Designing a minibinder against the Actinoplanes Atu4866 domain-containing protein

The target was an Atu4866 domain-containing protein from Actinoplanes, with this sequence: MRFHRHVDTTDLDAAGVPVGPWLSADGTVRLDIKTDGTYVGKVLGRKRPARGTYHLEDGVLTLDDDSGLHTPVTVRGDALEMAGHRLGRVAL

The starting minibinder was: MKKLYEKLKKAYMKNAEKAFPRYIAELKANGEKLTPSDIERKKFYFMGGAFDRFEDIMEELFQ

The two are predicted to dock like this:
């Protein structure tokens, strides 16, 4: 098997990782979750995109930012909740 | 190079993390009512801004 899946030892399948672009209702936070285990966040007022890796455990996605911060993201159906923001999927 | 960058980052961000609760205490002392969600949002922006400043400093010194 090739390592084209990014999982810990308890992979829930691809449907468990909320890959793709997400946007907060006020448009101030965009989160792009990638299949390779990384993410990019664009935040209004930040000079640079936020970048890092993630892991998923029991419905909680944790963003491990390059700054050393760890941000929990709750996956709730078609929405994500993080840092006081509610994010919806963006049509590609 | 990489060891020094990570050491400086850790120190800078630890300082920012120590500063955040004092910032929140000042807001409360000035009469702001902050829900837990409000505090989460403020920390998100506060620490993100700190990291931007850290990277600005590193660019000025080494790039």
């Amino acid at each position: 098997m090739r390592f084209h899946r990014h999982v810990d030892t308890t992979d829930l399948d691809a449907a468990g990782v909320p890959v793709g672009p997400w946007l907060s209702a006020d448009g101030t936070v965009r989160l792009d979750i990638k299949t390779d285990g990384t993410y990019v966040g664009k935040v209004l007022g930040r000079k640079r995109p936020a970048r890092g890796t993630y892991h998923l455990e029991d419905g909680v996605l944790t963003l491990d930012d390059d700054s050393g911060l760890h941000t929990p993201v709750t996956v709730r159906g078609d929405a994500l909740e993080m840092a006081g923001h509610r994010l919806g999927r963006v049509a590609l | 190079m990489k060891k020094l960058y990570e050491k400086l980052k850790k120190a800078y961000m630890k300082n920012a993390e120590k500063a955040f609760p004092r910032y929140i205490a000042e807001l409360k002392a000035n009469g702001e009512k902050l829900t837990p969600s409000d505090i989460e949002r403020k920390k998100f922006y506060f620490m993100g801004g700190a990291f931007d400043r850290f990277e600005d400093i590193m660019e000025e010194l080494f790039q």

All structures here were computed, and every statement about binding is a prediction drawn from those models rather than a measurement.

The first candidate put glutamine in place of the binder's Glu55 and was predicted to bind more tightly than the starting design. Glu55, on the second helix, had packed against the target's Arg48 and formed a salt bridge with it. Glutamine kept only the packing. With the binder's Asp52, Asp56 and Glu59 also pairing with that arginine, another acid may have been surplus. This candidate became the current lead.

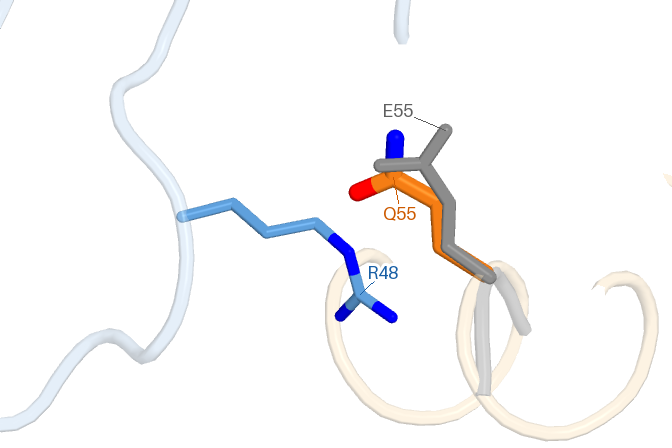
Glutamine in place of Glu55 beside Arg48, with the old side chain in gray, the new one in orange and the target in blue. Dashes in these pictures mark polar contacts in a single prediction; a bond that most other predictions lack is treated as absent in the text.

Tryptophan in place of Phe44, histidine in place of Tyr45 and glutamate in place of Asp52 together left predicted binding about the same. Trp44 covered the same target patch as phenylalanine: Val29, Val43, Met82, Ala83 and His85. His45 kept a hydrogen bond to the target's His85 but gave up tyrosine's packing, and Glu52 retained the salt bridge to its Arg46 while losing the one to Arg48. The mutations were not kept.

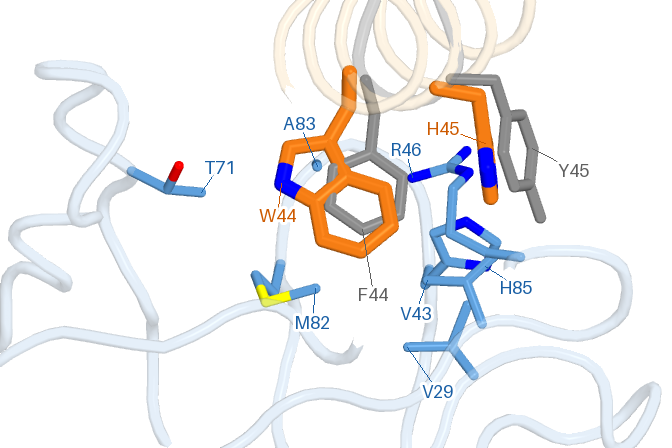
Trp44 and His45 in place of Phe44 and Tyr45, near target residues including Val43, Met82 and His85.

With aspartate in place of Gly49, the binder was predicted to bind more weakly than the current lead. Glycine had only grazed the target's Arg46. Aspartate formed a salt bridge with it, but the binder's Asp52 lost its own, and Gly48 lost its backbone hydrogen bond to the same arginine. The new acid seemed to compete with existing contacts, and it was dropped.

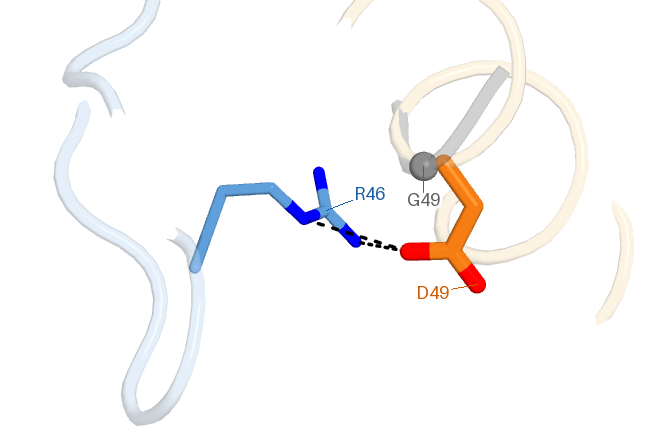
Aspartate in place of Gly49, beside the target's Arg46.

A candidate with aspartate in place of Glu40, isoleucine in place of Arg41 and alanine in place of Gly48 was predicted to bind far more weakly. It could not be placed reliably on the target, so its contacts were unknown. In the current lead, Glu40 and Arg41 had engaged the target's Ala83 to His85 stretch, Arg41 had also paired with Asp26, and Gly48 had bonded to Arg46 through its backbone. Lost polar contacts or crowding at position 48 could have been responsible.

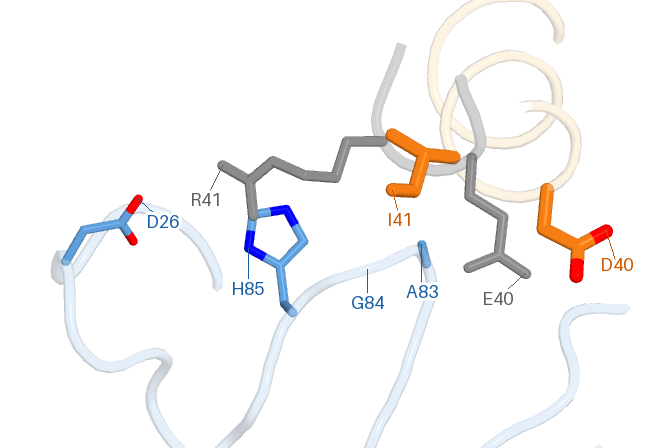
Ile41 and Asp40 in place of Arg41 and Glu40, with the target's Asp26, Ala83, Gly84 and His85.

Proline in place of Met1, combined with histidine in place of Tyr45, was predicted to bind more tightly. Neither residue at position 1 made lasting contact. His45 preserved the hydrogen bond to the target's His85 while shedding tyrosine's bond to Thr28 and its packing on Val43 and His85. The binder's Arg41 exchanged its hydrogen bond to His85 for a backbone one with Ala83. The smaller ring may have let the helix settle differently, though its effect was not isolated. Both mutations entered the current lead.

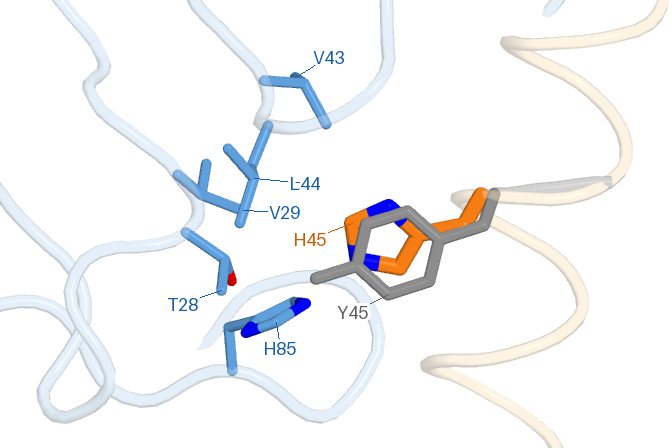
Histidine in place of Tyr45, near the target's Thr28, Val43 and His85.

Predicted binding held steady with arginine in place of Lys2, tryptophan in place of Phe44 and aspartate in place of Gly49. Position 2 stayed clear of the target. Trp44 reached the target's Val29 and His85, which phenylalanine no longer contacted in the current lead, while Asp49 again took Arg46 from the binder's Asp52 and Gly48. Wider packing may have offset the cost of the acid. The current lead stood.

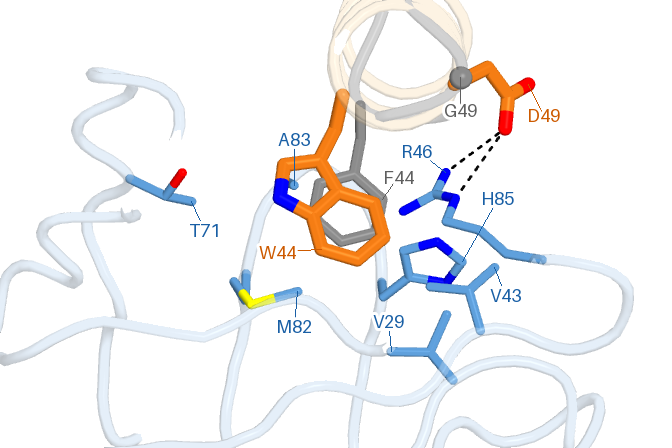
Trp44 and Asp49 in place of Phe44 and Gly49, with target residues including Val29, Arg46 and His85.

Lysine in place of Arg41 and glutamate in place of Gln55 also made no clear difference to predicted binding. Lysine still packed on the target's Gly84 and His85 but lacked arginine's hydrogen bond to the Gly84 backbone. Glu55 restored the salt bridge to the target's Arg48, again with no evident benefit. Neither was retained.

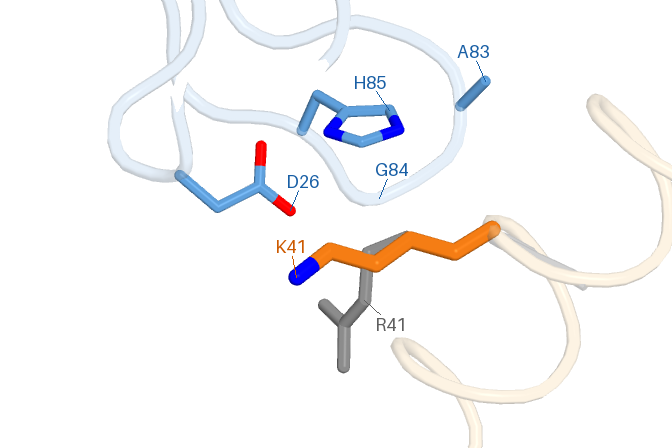
Lysine in place of Arg41, near the target's Asp26, Ala83, Gly84 and His85.

The next candidate, with phenylalanine in place of Lys7, asparagine in place of Lys33 and lysine in place of Arg53, was predicted to bind about as tightly as the current lead. None of these positions made lasting target contact before or after, and the mutations were set aside.

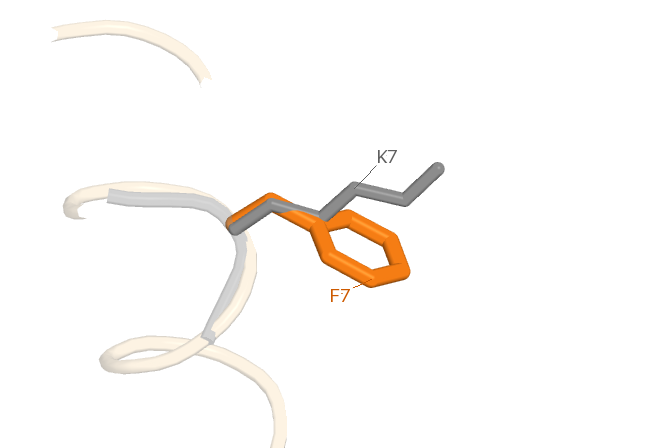
Phenylalanine in place of Lys7, with no target residue near enough to show.

With histidine in place of Lys43, tryptophan in place of Phe44 and asparagine in place of Gly49, the binder was predicted to bind more tightly. Trp44 again extended the packing to the target's Val29 and His85, a plausible benefit of a larger ring on this mostly nonpolar patch. His43 only brushed the target's Leu69. Asn49 lay lightly against Gly45 and Arg46 and, unlike aspartate, left the binder's existing bonds to that arginine intact. The binder's Asp56 gained packing on Lys47, while Met47 lost it on Leu69. All three mutations joined the current lead, with their shares of the gain unresolved.

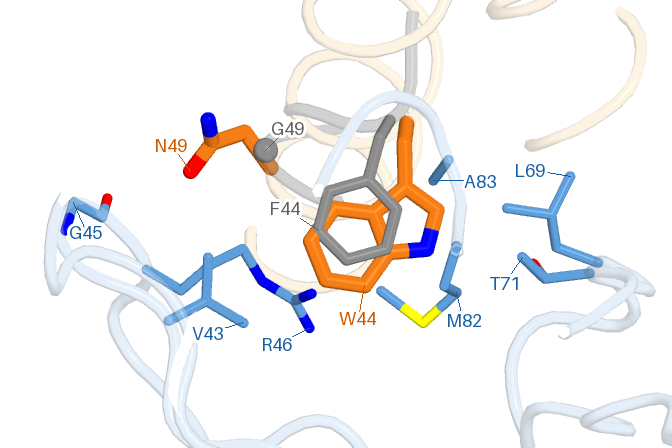
Trp44 and Asn49 in place of Phe44 and Gly49, with target residues including Val43, Arg46 and Met82.

Glutamine in place of Glu17 left predicted binding essentially unchanged. This first-helix residue lost only a faint contact with the target's Leu69, and the mutation was not kept.

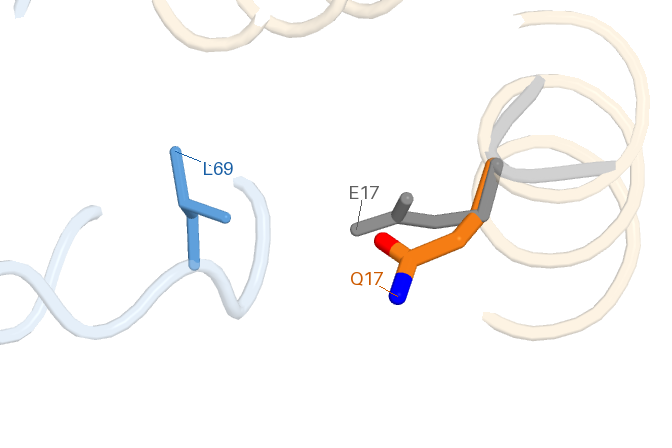
Glutamine in place of Glu17, near the target's Leu69.

Far weaker binding was predicted for phenylalanine in place of Met13, alanine in place of Ser37 and aspartate in place of Phe51. Phe13 packed on the target's Ser67, which methionine had only grazed, and position 37 remained marginal beside Gly84. Phe51 had rested on the target's Asp66 and Ser67. Aspartate lost the Asp66 contact and brought a negative charge close to Asp65. Repulsion from this acidic stretch was the likeliest cause, although Asp51 was not tested alone.

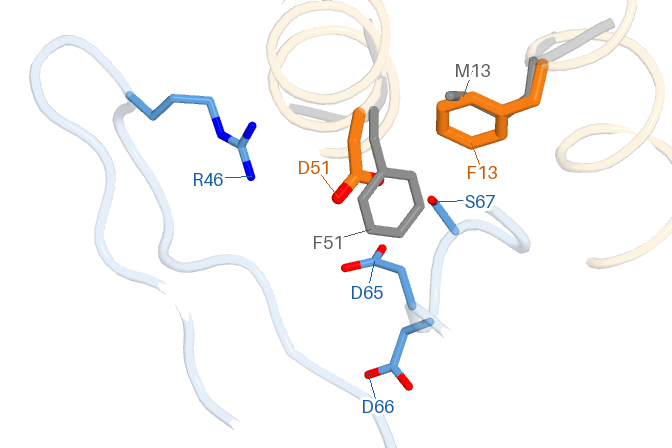
Asp51 and Phe13 in place of Phe51 and Met13, with the target's Arg46, Asp65, Asp66 and Ser67.

Restoring tyrosine in place of His45 and glycine in place of Asn49 gave a candidate predicted to bind more weakly. Tyr45 regained packing on the target's Val43 and His85, and Gly49 no longer brushed Gly45. Elsewhere, the binder's Glu40 and Asp56 lost some packing, while Met47 and Asp52 gained contacts. These mixed changes did not explain the result, and the current lead stayed.

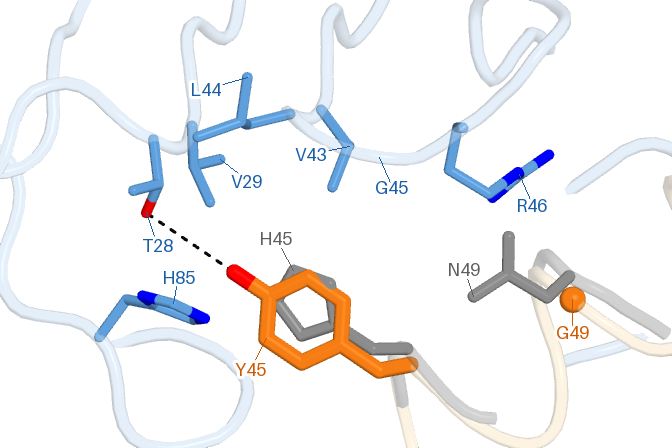
Tyr45 and Gly49 in place of His45 and Asn49, with target residues including Val43, Arg46 and His85.

Leucine in place of Gln55 was predicted to bind about equally well and was not adopted. It packed on the target's Arg48 as glutamine had, suggesting that this position did not need a polar group.

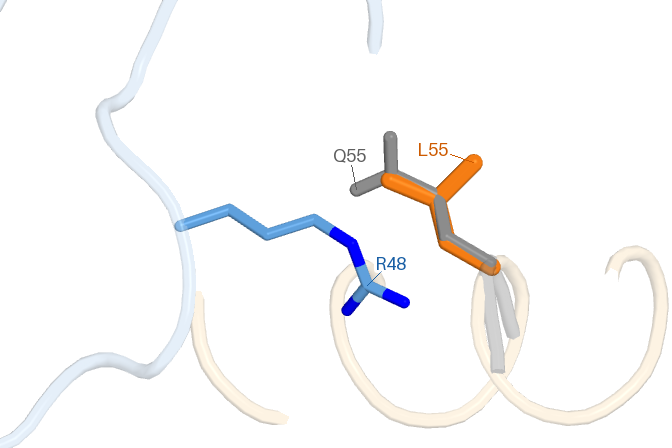
Leucine in place of Gln55, beside the target's Arg48.

Methionine in place of Glu59 likewise had no clear effect on predicted binding. It traded a salt bridge with the target's Arg48 for packing, while the binder's Asp52 picked up a salt bridge to that arginine, perhaps compensating. Glu59 stayed.

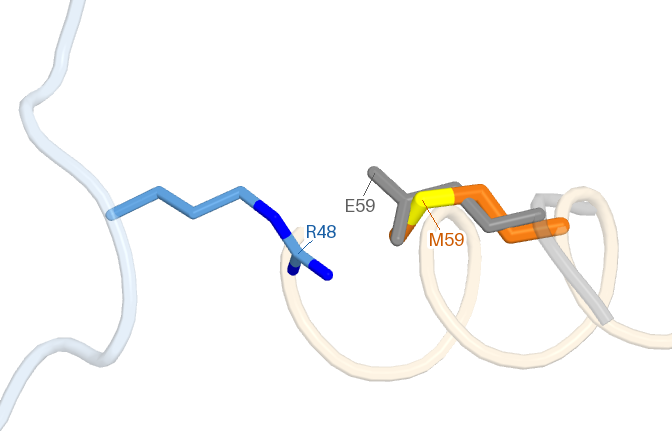
Methionine in place of Glu59, beside the target's Arg48.

With tyrosine in place of Asn49, predicted binding remained level. The ring packed on the target's Arg46, which asparagine had only brushed, so there was apparently room for bulk but little reward. Asn49 was retained.

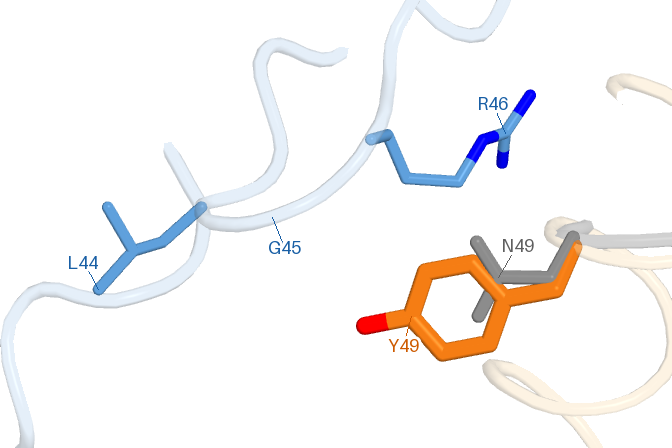
Tyrosine in place of Asn49, near the target's Leu44, Gly45 and Arg46.

Histidine in place of Lys42 and glycine in place of Asn49 produced no appreciable change in predicted binding and were not kept. Neither new residue made lasting target contact. Since Gly49 was tolerated here, Tyr45 was the more likely cause of the predicted weakening when those two were restored together.

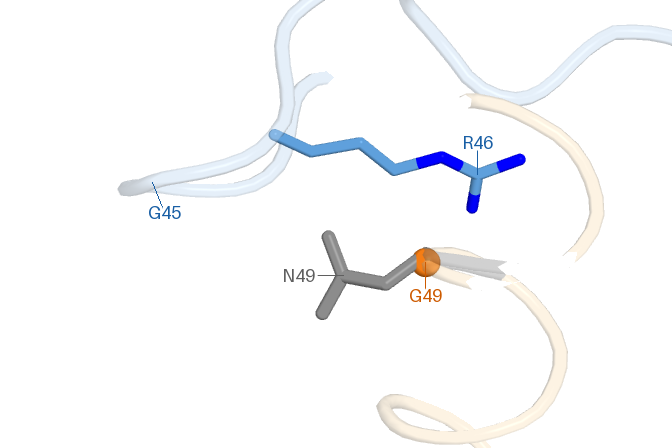
Glycine in place of Asn49, near the target's Gly45 and Arg46.

A candidate with isoleucine in place of Glu40 and tyrosine in place of His43 was predicted to bind much like the current lead. Ile40 kept the packing on the target's Ala83 but not Gly84, and Tyr43 skimmed Leu69 as histidine had. Neither position appeared demanding, and the current lead was unchanged.

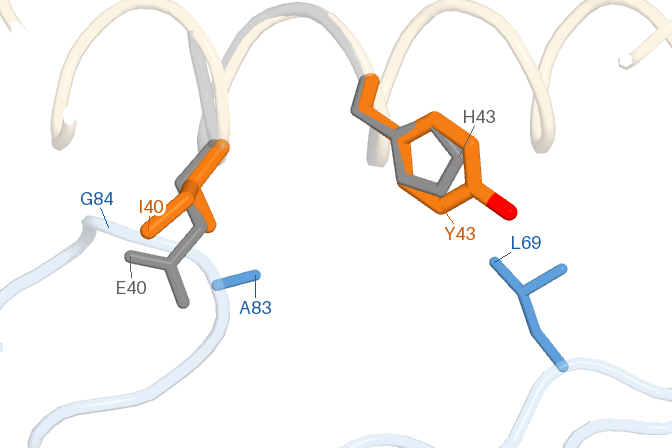
Ile40 and Tyr43 in place of Glu40 and His43, with the target's Leu69, Ala83 and Gly84.

The best design carried Pro1, His43, Trp44, His45, Asn49 and Gln55. It had a confidently modelled interface and was predicted to bind far more tightly than the starting design. Its sequence was: PKKLYEKLKKAYMKNAEKAFPRYIAELKANGEKLTPSDIERKHWHFMGNAFDRFQDIMEELFQ

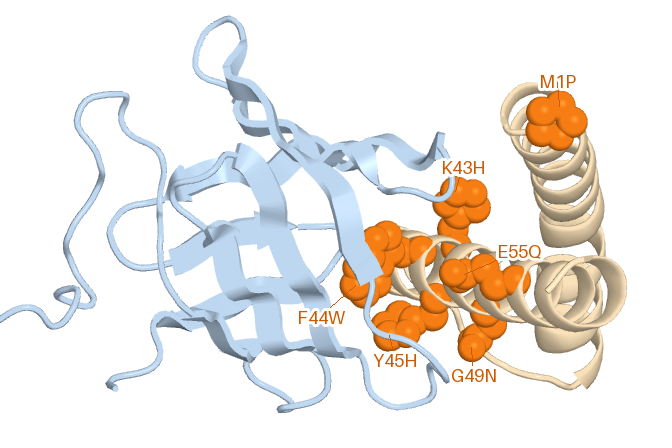
The final complex, with the target in pale blue, the binder in pale orange and the side chains that differ from the start as orange spheres.

Overall, the predictions favored an interface carried by the binder's second helix. At one end, they favored a large aromatic at position 44, probably tryptophan, over the target's Val29, Val43, Met82, Ala83 and His85. Beside it, histidine at 45 hydrogen-bonded to the target's His85, and arginine at 41, or possibly lysine, lay against Gly84 and His85. Further along, the binder's Gly48, Asp52 and Asp56 held the target's basic Arg46 to Arg48 loop through backbone hydrogen bonds and salt bridges, with an uncharged residue preferred at 55 and latitude at 59. The binder's Phe51 and Lys9 covered the target's Asp66 and Ser67.

The predictions argued against an acid at 49, where it competed for the target's Arg46, and probably at 51, near its Asp65. They also warned against combining Asp40, Ile41 and Ala48 in the binder. An added salt bridge was not in itself a route to tighter predicted binding.